The target is a death-on-curing family toxin of a type II toxin-antitoxin system, from Negativicutes.

Target sequence: MNYITLAMALEKHEYIIQVSGGLHGIVPDNQQHLESLLLFVQDDVYYPSFIEKLAFLTYMITKDHIFIDGNKRTAIAIGAYFMAINDYDDLIPRYMAEMENYVVWAMENRINRDDLIEKIGFIILDVEETEEFTLRIINKISDN

Starting nanobody, numbered sequentially along the chain: EVQLVESGGGLVQAGGSLRLSCVASGIDLGGNIMAWYRQPPGNERDWVATIRGGSTRYADSVKGRFTVSRDNAKNTLYLQMNSLEPEDTATYYCWDYNHFIWGQGTLVTVSS

The two are predicted to dock like this:
Amino acid sequence: MNYITLAMALEKHEYIIQVSGGLHGIVPDNQQHLESLLLFVQDDVYYPSFIEKLAFLTYMITKDHIFIDGNKRTAIAIGAYFMAINDYDDLIPRYMAEMENYVVWAMENRINRDDLIEKIGFIILDVEETEEFTLRIINKISDN
Amino acid sequence: EVQLVESGGGLVQAGGSLRLSCVASGIDLGGNIMAWYRQPPGNERDWVATIRGGSTRYADSVKGRFTVSRDNAKNTLYLQMNSLEPEDTATYYCWDYNHFIWGQGTLVTVSS
């Protein structure tokens, strides 16, 4: 399995800001945090599957306010790149399209990491969501 | 400004061939992971082929018929499409994974 390096992550953020605007750079002291996330995701004991590793990166980069701006879009860009370097090319369009709302809901504390793991599971396995999952998410996001 | 510009699309009969080009400006394609995607009319965007260093990968539907390549001196990505079928009708996009950027697309229409 090929992993995202700190250099790759910083490059993706810089490019997202260049394309979409916003403030460059990383929040003070958060480079070490990002380095820790990128190292920790490699641990197969805690993250035994590609699904769990992708969900971890997507969720934590969104939630942890790593960058000054563009955390949601950068999380998706890094996740898409992680898929590309691991030969998931055919599933990247679905990931990008379906994560747009999920990263917003994660930022807003409407969904948790386990919800994202399940969602990314449907994407990576290329199957439809279960009715139970869909109803659960609808209930979580329907409040205000 | 970084841009990818696709060209070489057009109308072709089934069994025919086309060569698509994607010219990059504002970036150097060397070493990047580059891909071709296509969007059939009224459908989602589908992966076609990826080039990563010296390695290439293809979707099953195009394997053996399409060849992705690049010329770093010309900063250009290519897609050679042979034995075209009506199901290959789509707008073809090149994609740079390193810069997270699409081109504007070039239309390929394959008539039966």

All structures and binding outcomes here are computed, not measured.

Problem 1. Binder T50 in CDR2 hydrogen-bonds to target D89, and H99 in CDR3 rests against target Y15. Would swapping the starting design for T50R+H99F improve predicted binding?

Solution. Yes, an improvement, and it becomes the reference. R50 forms salt bridges with target D87 and D89 and hydrogen-bonds to the A84 backbone, while F99 keeps the Y15 contact. Charge pairing or a greasier ring could be responsible.

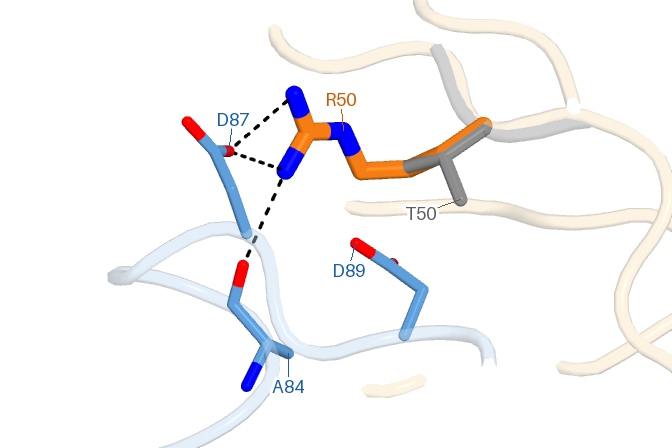
T50R, with the old side chain gray, the new orange, and target A84, D87 and D89 blue. Each close-up shows one of several predicted models, with close polar atoms joined by dashes; only those that persist from model to model count as bonds in the text.

Problem 2. Binder I33 in CDR1 touches target Y81, and R50 holds target A84, D87 and D89. Does I33L+R50T make a better predicted binder?

Solution. No, it is about the same, so the reference stays. L33 still touches Y81 and T50 hydrogen-bonds to D89, suggesting that R50's salt bridges are dispensable.

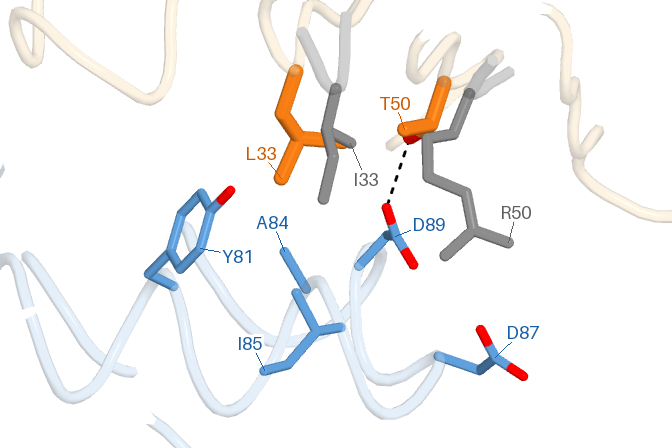
I33L+R50T beside target Y81, D87 and D89.

Problem 3. In CDR3, F99 lies against target Y15, and F100 against target I16, A77, A80 and M96. Should F99L+F100V be considered a gain-of-binding variant?

Solution. No, predicted binding is neutral. L99 grazes target V19 and V100 keeps only I16 and A77. New contacts, from binder I27 to target Y15 and binder N98 to target K12, may compensate.

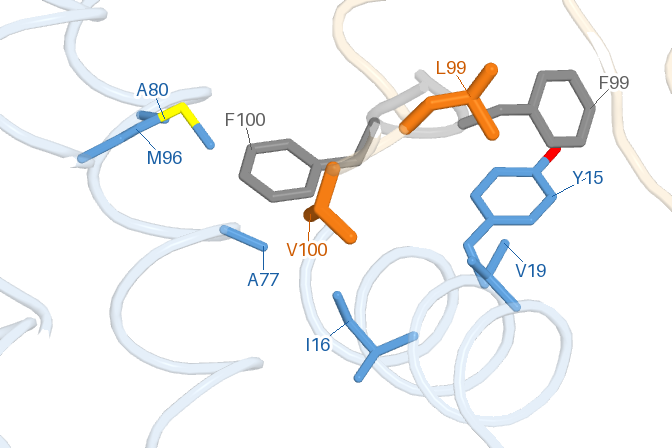
F99L+F100V with target Y15, I16, V19 and A77.

Problem 4. Binder R50 pairs with target D87 and D89. Y97 in CDR3 contacts target Y81, A84 and I92 and hydrogen-bonds to D89. What does R50Y+Y97D do to affinity?

Solution. It lowers predicted affinity sharply, leaving no reliable model of the complex. Removing a positive charge and adding a negative one near the target's aspartates is a plausible cause.

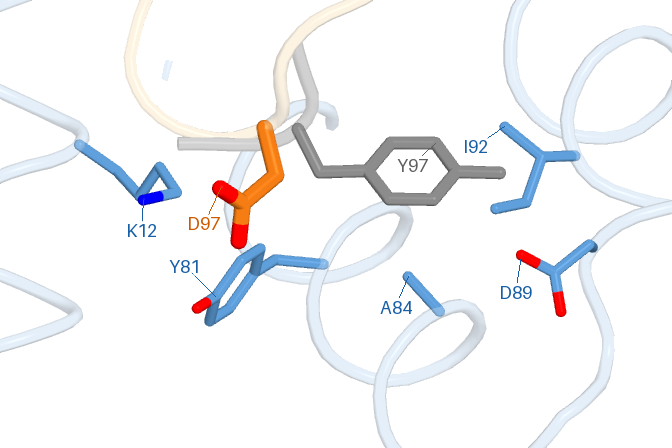
Y97D overlaid on the earlier pose, near target Y81, D89 and I92.

Problem 5. Binder R57 in CDR2 bonds to the target's D87 backbone and pairs with D89; Y97 meets target Y81, A84 and I92. Following R57Q+Y97R, how does binding compare with the reference?

Solution. It is predicted to be far worse, with no dependable pose. The pair removes a salt bridge and probably forces charge into a nonpolar patch.

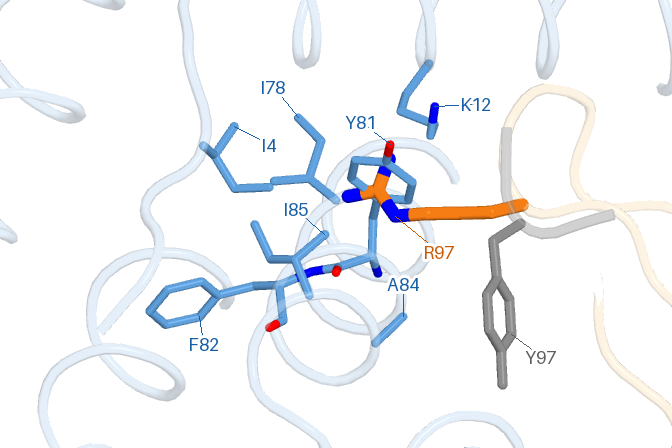
Y97R overlaid on the earlier pose, near target Y81, A84 and I85.

Problem 6. Binder R50 and Y97 both contact target A84 and D89. Is R50G+Y97R an upgrade or a downgrade?

Solution. A large predicted downgrade, and the binder's placement is uncertain. Glycine offers no side chain, and arginine again seems a poor substitute for the ring at 97.

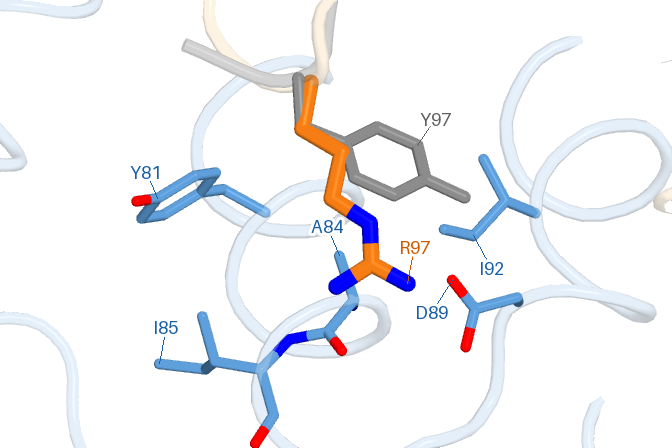
Y97R overlaid on the earlier pose, near target A84, D89 and I92.

Problem 7. Binder R57 holds target D87 and D89, while F100 sits among target I16, A77, A80 and M96. Would adopting R57H+F100I improve binding?

Solution. No, a predicted setback. H57 makes no lasting contact, and I100 retains only A77 and M96. Lost charge pairing and reduced packing may both contribute.

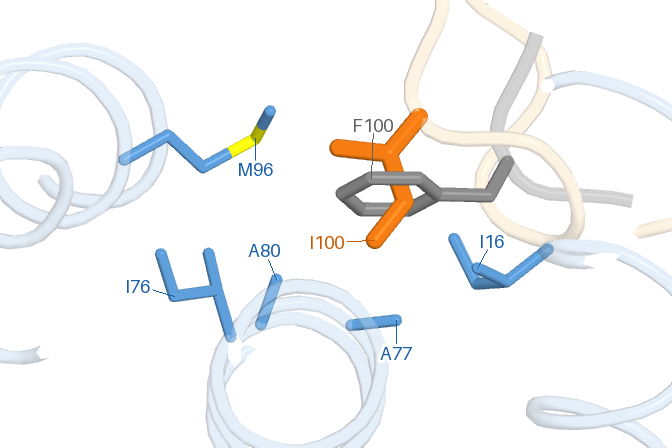
F100I with target I16, A77, A80 and M96.

Problem 8. Binder R50 forms a salt bridge with target D89, to which Y97 also hydrogen-bonds. Does R50T+Y97F make a better binder?

Solution. No, the prediction is essentially unchanged. T50 hydrogen-bonds to D89, and F97 still covers target Y81, A84 and I92. The tyrosine hydroxyl appears unnecessary.

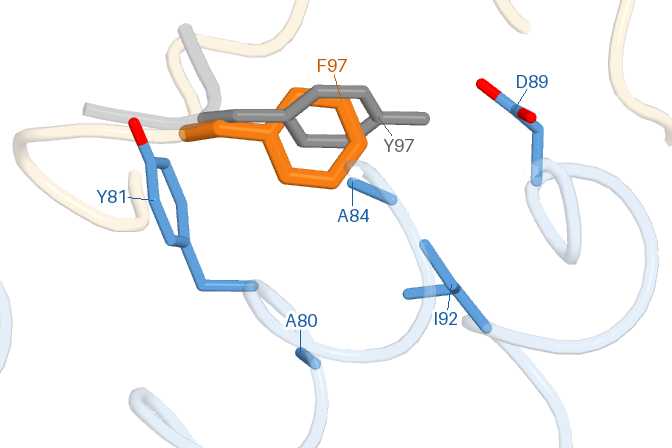
Y97F with target Y81, A84, D89 and I92.

Problem 9. Binder I33 leans on target Y81, and R57 engages target D87 and D89. Is I33K+R57P a gain-of-binding variant?

Solution. No, it is predicted to lose binding heavily, and no trustworthy pose emerges. Lysine may sit poorly at a packing position, while proline removes a salt bridge and could distort the backbone.

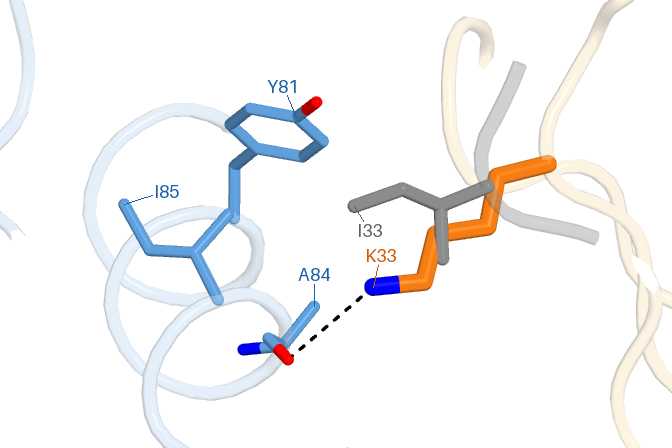
I33K near target Y81, A84 and I85.

Problem 10. Binder R52 in CDR2 touches target I85 and bonds to its backbone; F100 contacts target I16, A77, A80 and M96. What does R52H+F100Y do to affinity?

Solution. It lowers computed affinity. H52 only brushes target Y81, whereas Y100 meets target I16, I76 and M96 and bonds to the A77 backbone. Losing I85 may matter, though burying a hydroxyl could also cost.

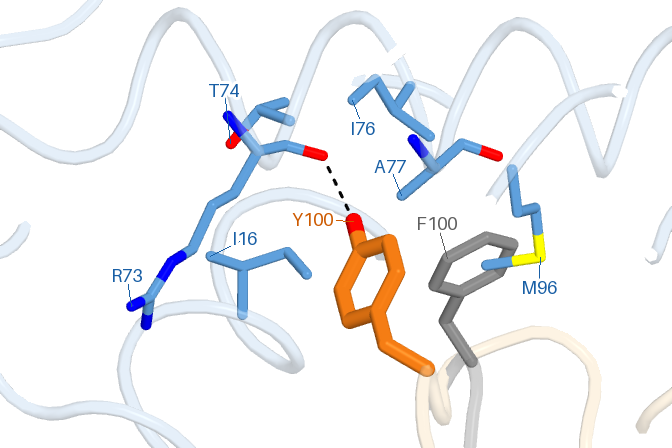
F100Y near target I16, I76, A77 and M96, with the old binder overlaid on the new pose.

Problem 11. Binder I33 and Y97 both press against target Y81. Following I33W+Y97D, how does the binder compare with the reference?

Solution. It is expected to bind far worse, and its contacts cannot be assigned. Tryptophan may crowd the site, and aspartate is costly to pull out of water onto a nonpolar surface.

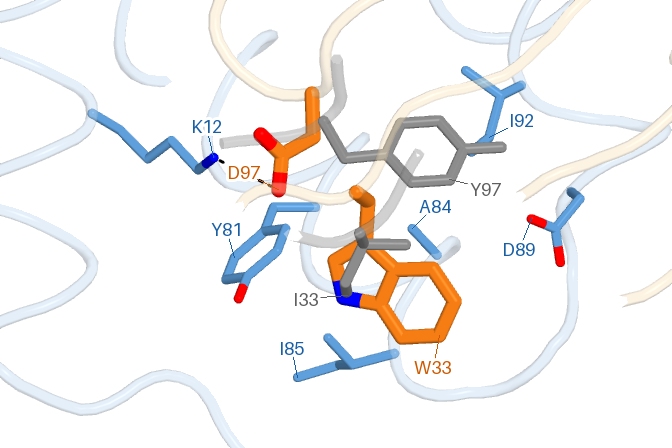
I33W+Y97D near target Y81, A84, D89 and I92.

Problem 12. Binder R50 pairs with target D87 and D89, and F99 touches target Y15. Is R50D+F99I an upgrade or a downgrade?

Solution. A steep predicted downgrade, without a credible pose. Since variants with T50 or L99 hold level, repulsion between D50 and the target's aspartates is the likelier cause.

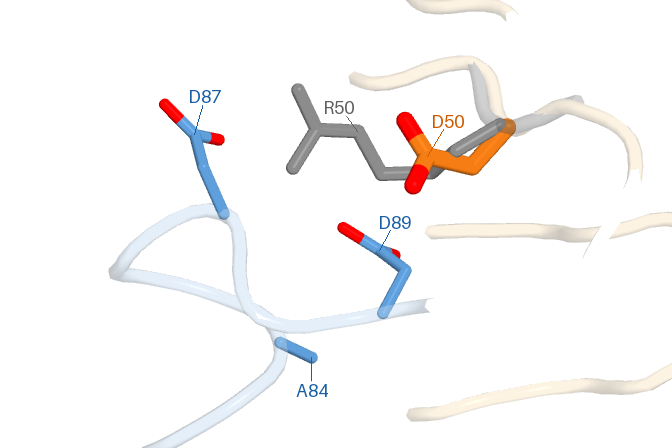
R50D overlaid on the earlier pose, near target A84, D87 and D89.

Problem 13. Binder R57 grips target D87 and D89, and the backbone of N98 in CDR3 hydrogen-bonds to target K12. Would switching to R57W+N98F improve binding?

Solution. No, a severe predicted setback, with the binding arrangement unresolved. Bulky aromatic groups probably fit poorly beside one or both of these charged sites.

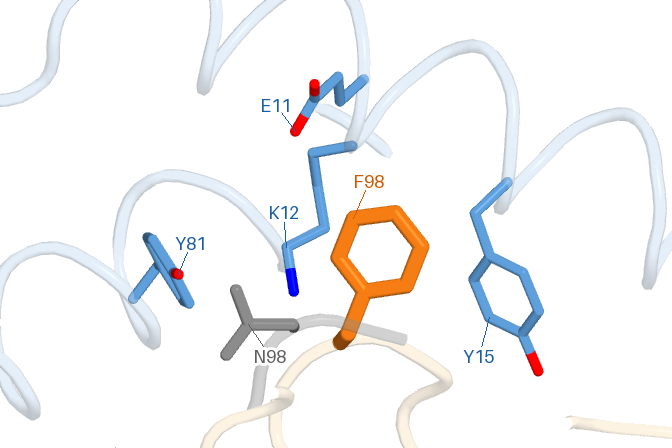
N98F near target E11, K12, Y15 and Y81.

Problem 14. Binder R50 contacts target D87 and D89, while F100 nestles among target I16, A77, A80 and M96. Does R50Y+F100R make a better binder?

Solution. No, a far worse one by prediction, and it cannot be placed with confidence. The likely trouble is that positive charge leaves an acidic site and enters a hydrophobic one.

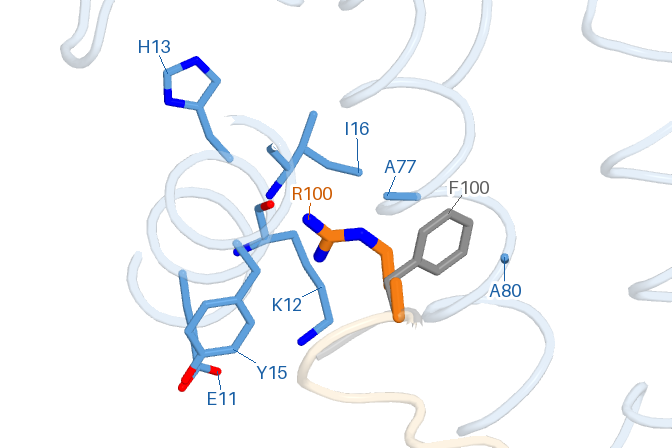
F100R overlaid on the earlier pose, near target I16, A77 and A80.

Problem 15. Binder R52 holds target I85, and F99 lies on target Y15. Should R52F+F99M count as a gain-of-binding variant?

Solution. No, it loses predicted binding. F52 only skims I85, its side chain unable to supply the hydrogen bond, and M99 finds no steady partner. Either loss could explain the decline.

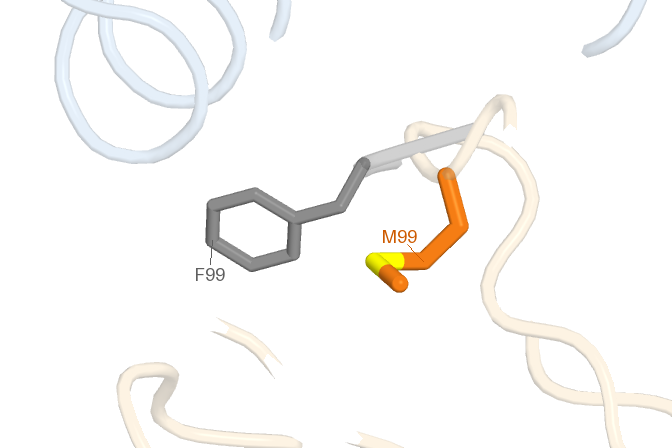
F99M, with the old binder overlaid on the new pose and no target residue close enough to draw.

Problem 16. Binder G54 in CDR2 has no steady target contact, and N98 reaches target K12 through its own backbone. What does G54D+N98D do to affinity?

Solution. It raises predicted affinity, and both mutations join the reference. D98 forms a salt bridge with target K12, touches Y15 and hydrogen-bonds to Y81, apparently outweighing the like charge of nearby target E11. D54 has no steady partner, so D98 is the likelier contributor, though no round separates them.

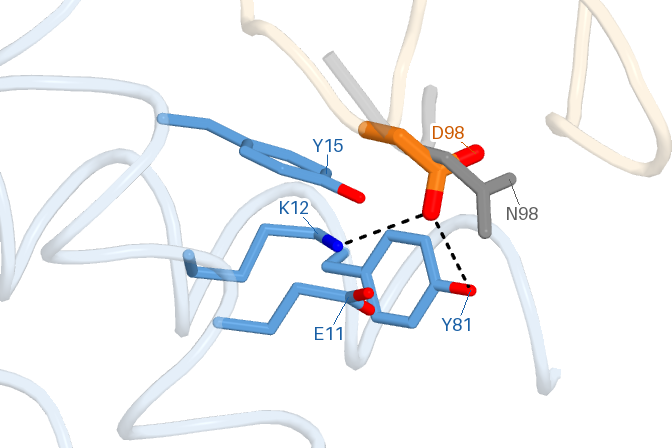
N98D with target E11, K12, Y15 and Y81.

Problem 17. Binder I33 touches target Y81, while Y97 contacts target Y81, A84, I92 and D89. Following I33L+Y97L, how does binding compare with the reference?

Solution. It is predicted to be far better, and both mutations are kept. L33 meets target Y81 and A84, while L97 only grazes target K12, A80, Y81, A84 and I92. Binder R45 and W95 gain contact with target P93, and binder R52 hydrogen-bonds to Y81. A smaller residue at 97 may let the binder settle differently, but the local contacts hardly explain so large a gain.

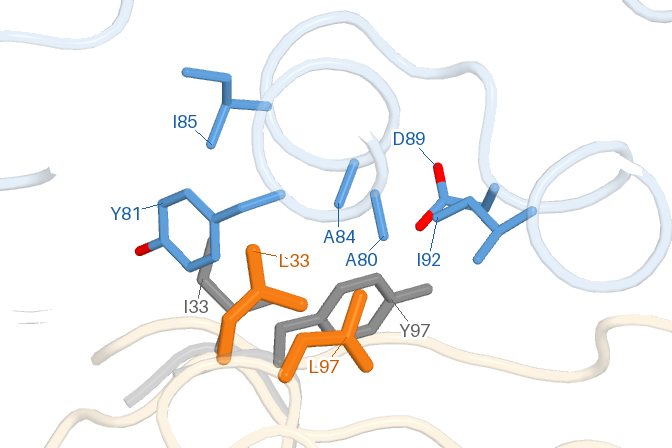
I33L+Y97L with target A80, Y81, A84 and I92.

The best design carries I33L+T50R+G54D+Y97L+N98D+H99F. Its interface is confidently modelled, and it is predicted to bind far better than the start.

Final sequence: EVQLVESGGGLVQAGGSLRLSCVASGIDLGGNLMAWYRQPPGNERDWVARIRGDSTRYADSVKGRFTVSRDNAKNTLYLQMNSLEPEDTATYYCWDLDFFIWGQGTLVTVSS

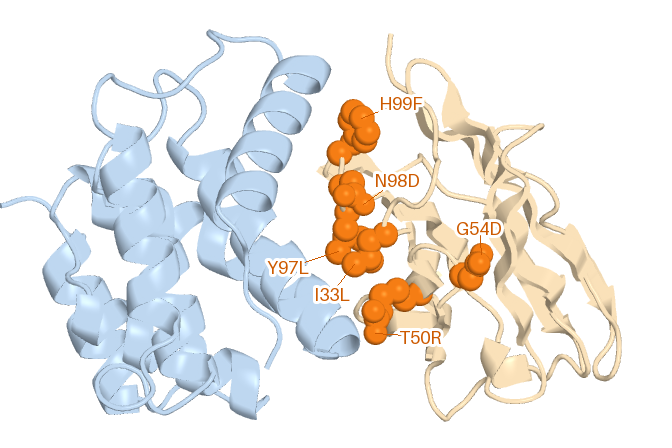
The final complex, with the target pale blue, the binder pale orange and side chains changed from the start as orange spheres.

The predictions favor nonpolar binder side chains against the target's helices: leucines at 33 and 97 near Y81 and A84, phenylalanine at 99 on Y15 and V19, and phenylalanine at 100 among I16, A77 and M96. Smaller hydrophobic residues at 99 and 100 can be tolerated. Binder Y37, R45, W47, W95 and W102 extend the interface across target D89, D90, P93 and M96, though none is varied here.

Around that core, the predictions favor matched polar groups: binder R57 and R50 facing target D87 and D89, with threonine acceptable at 50, R52 as a hydrogen-bond donor, and D98 beside target K12. Because mutations come in pairs, individual preferences remain inferences. The changes to avoid appear to be charge at binder 33, 97 or 100, an acid at 50, and loss of arginine at 52 or 57.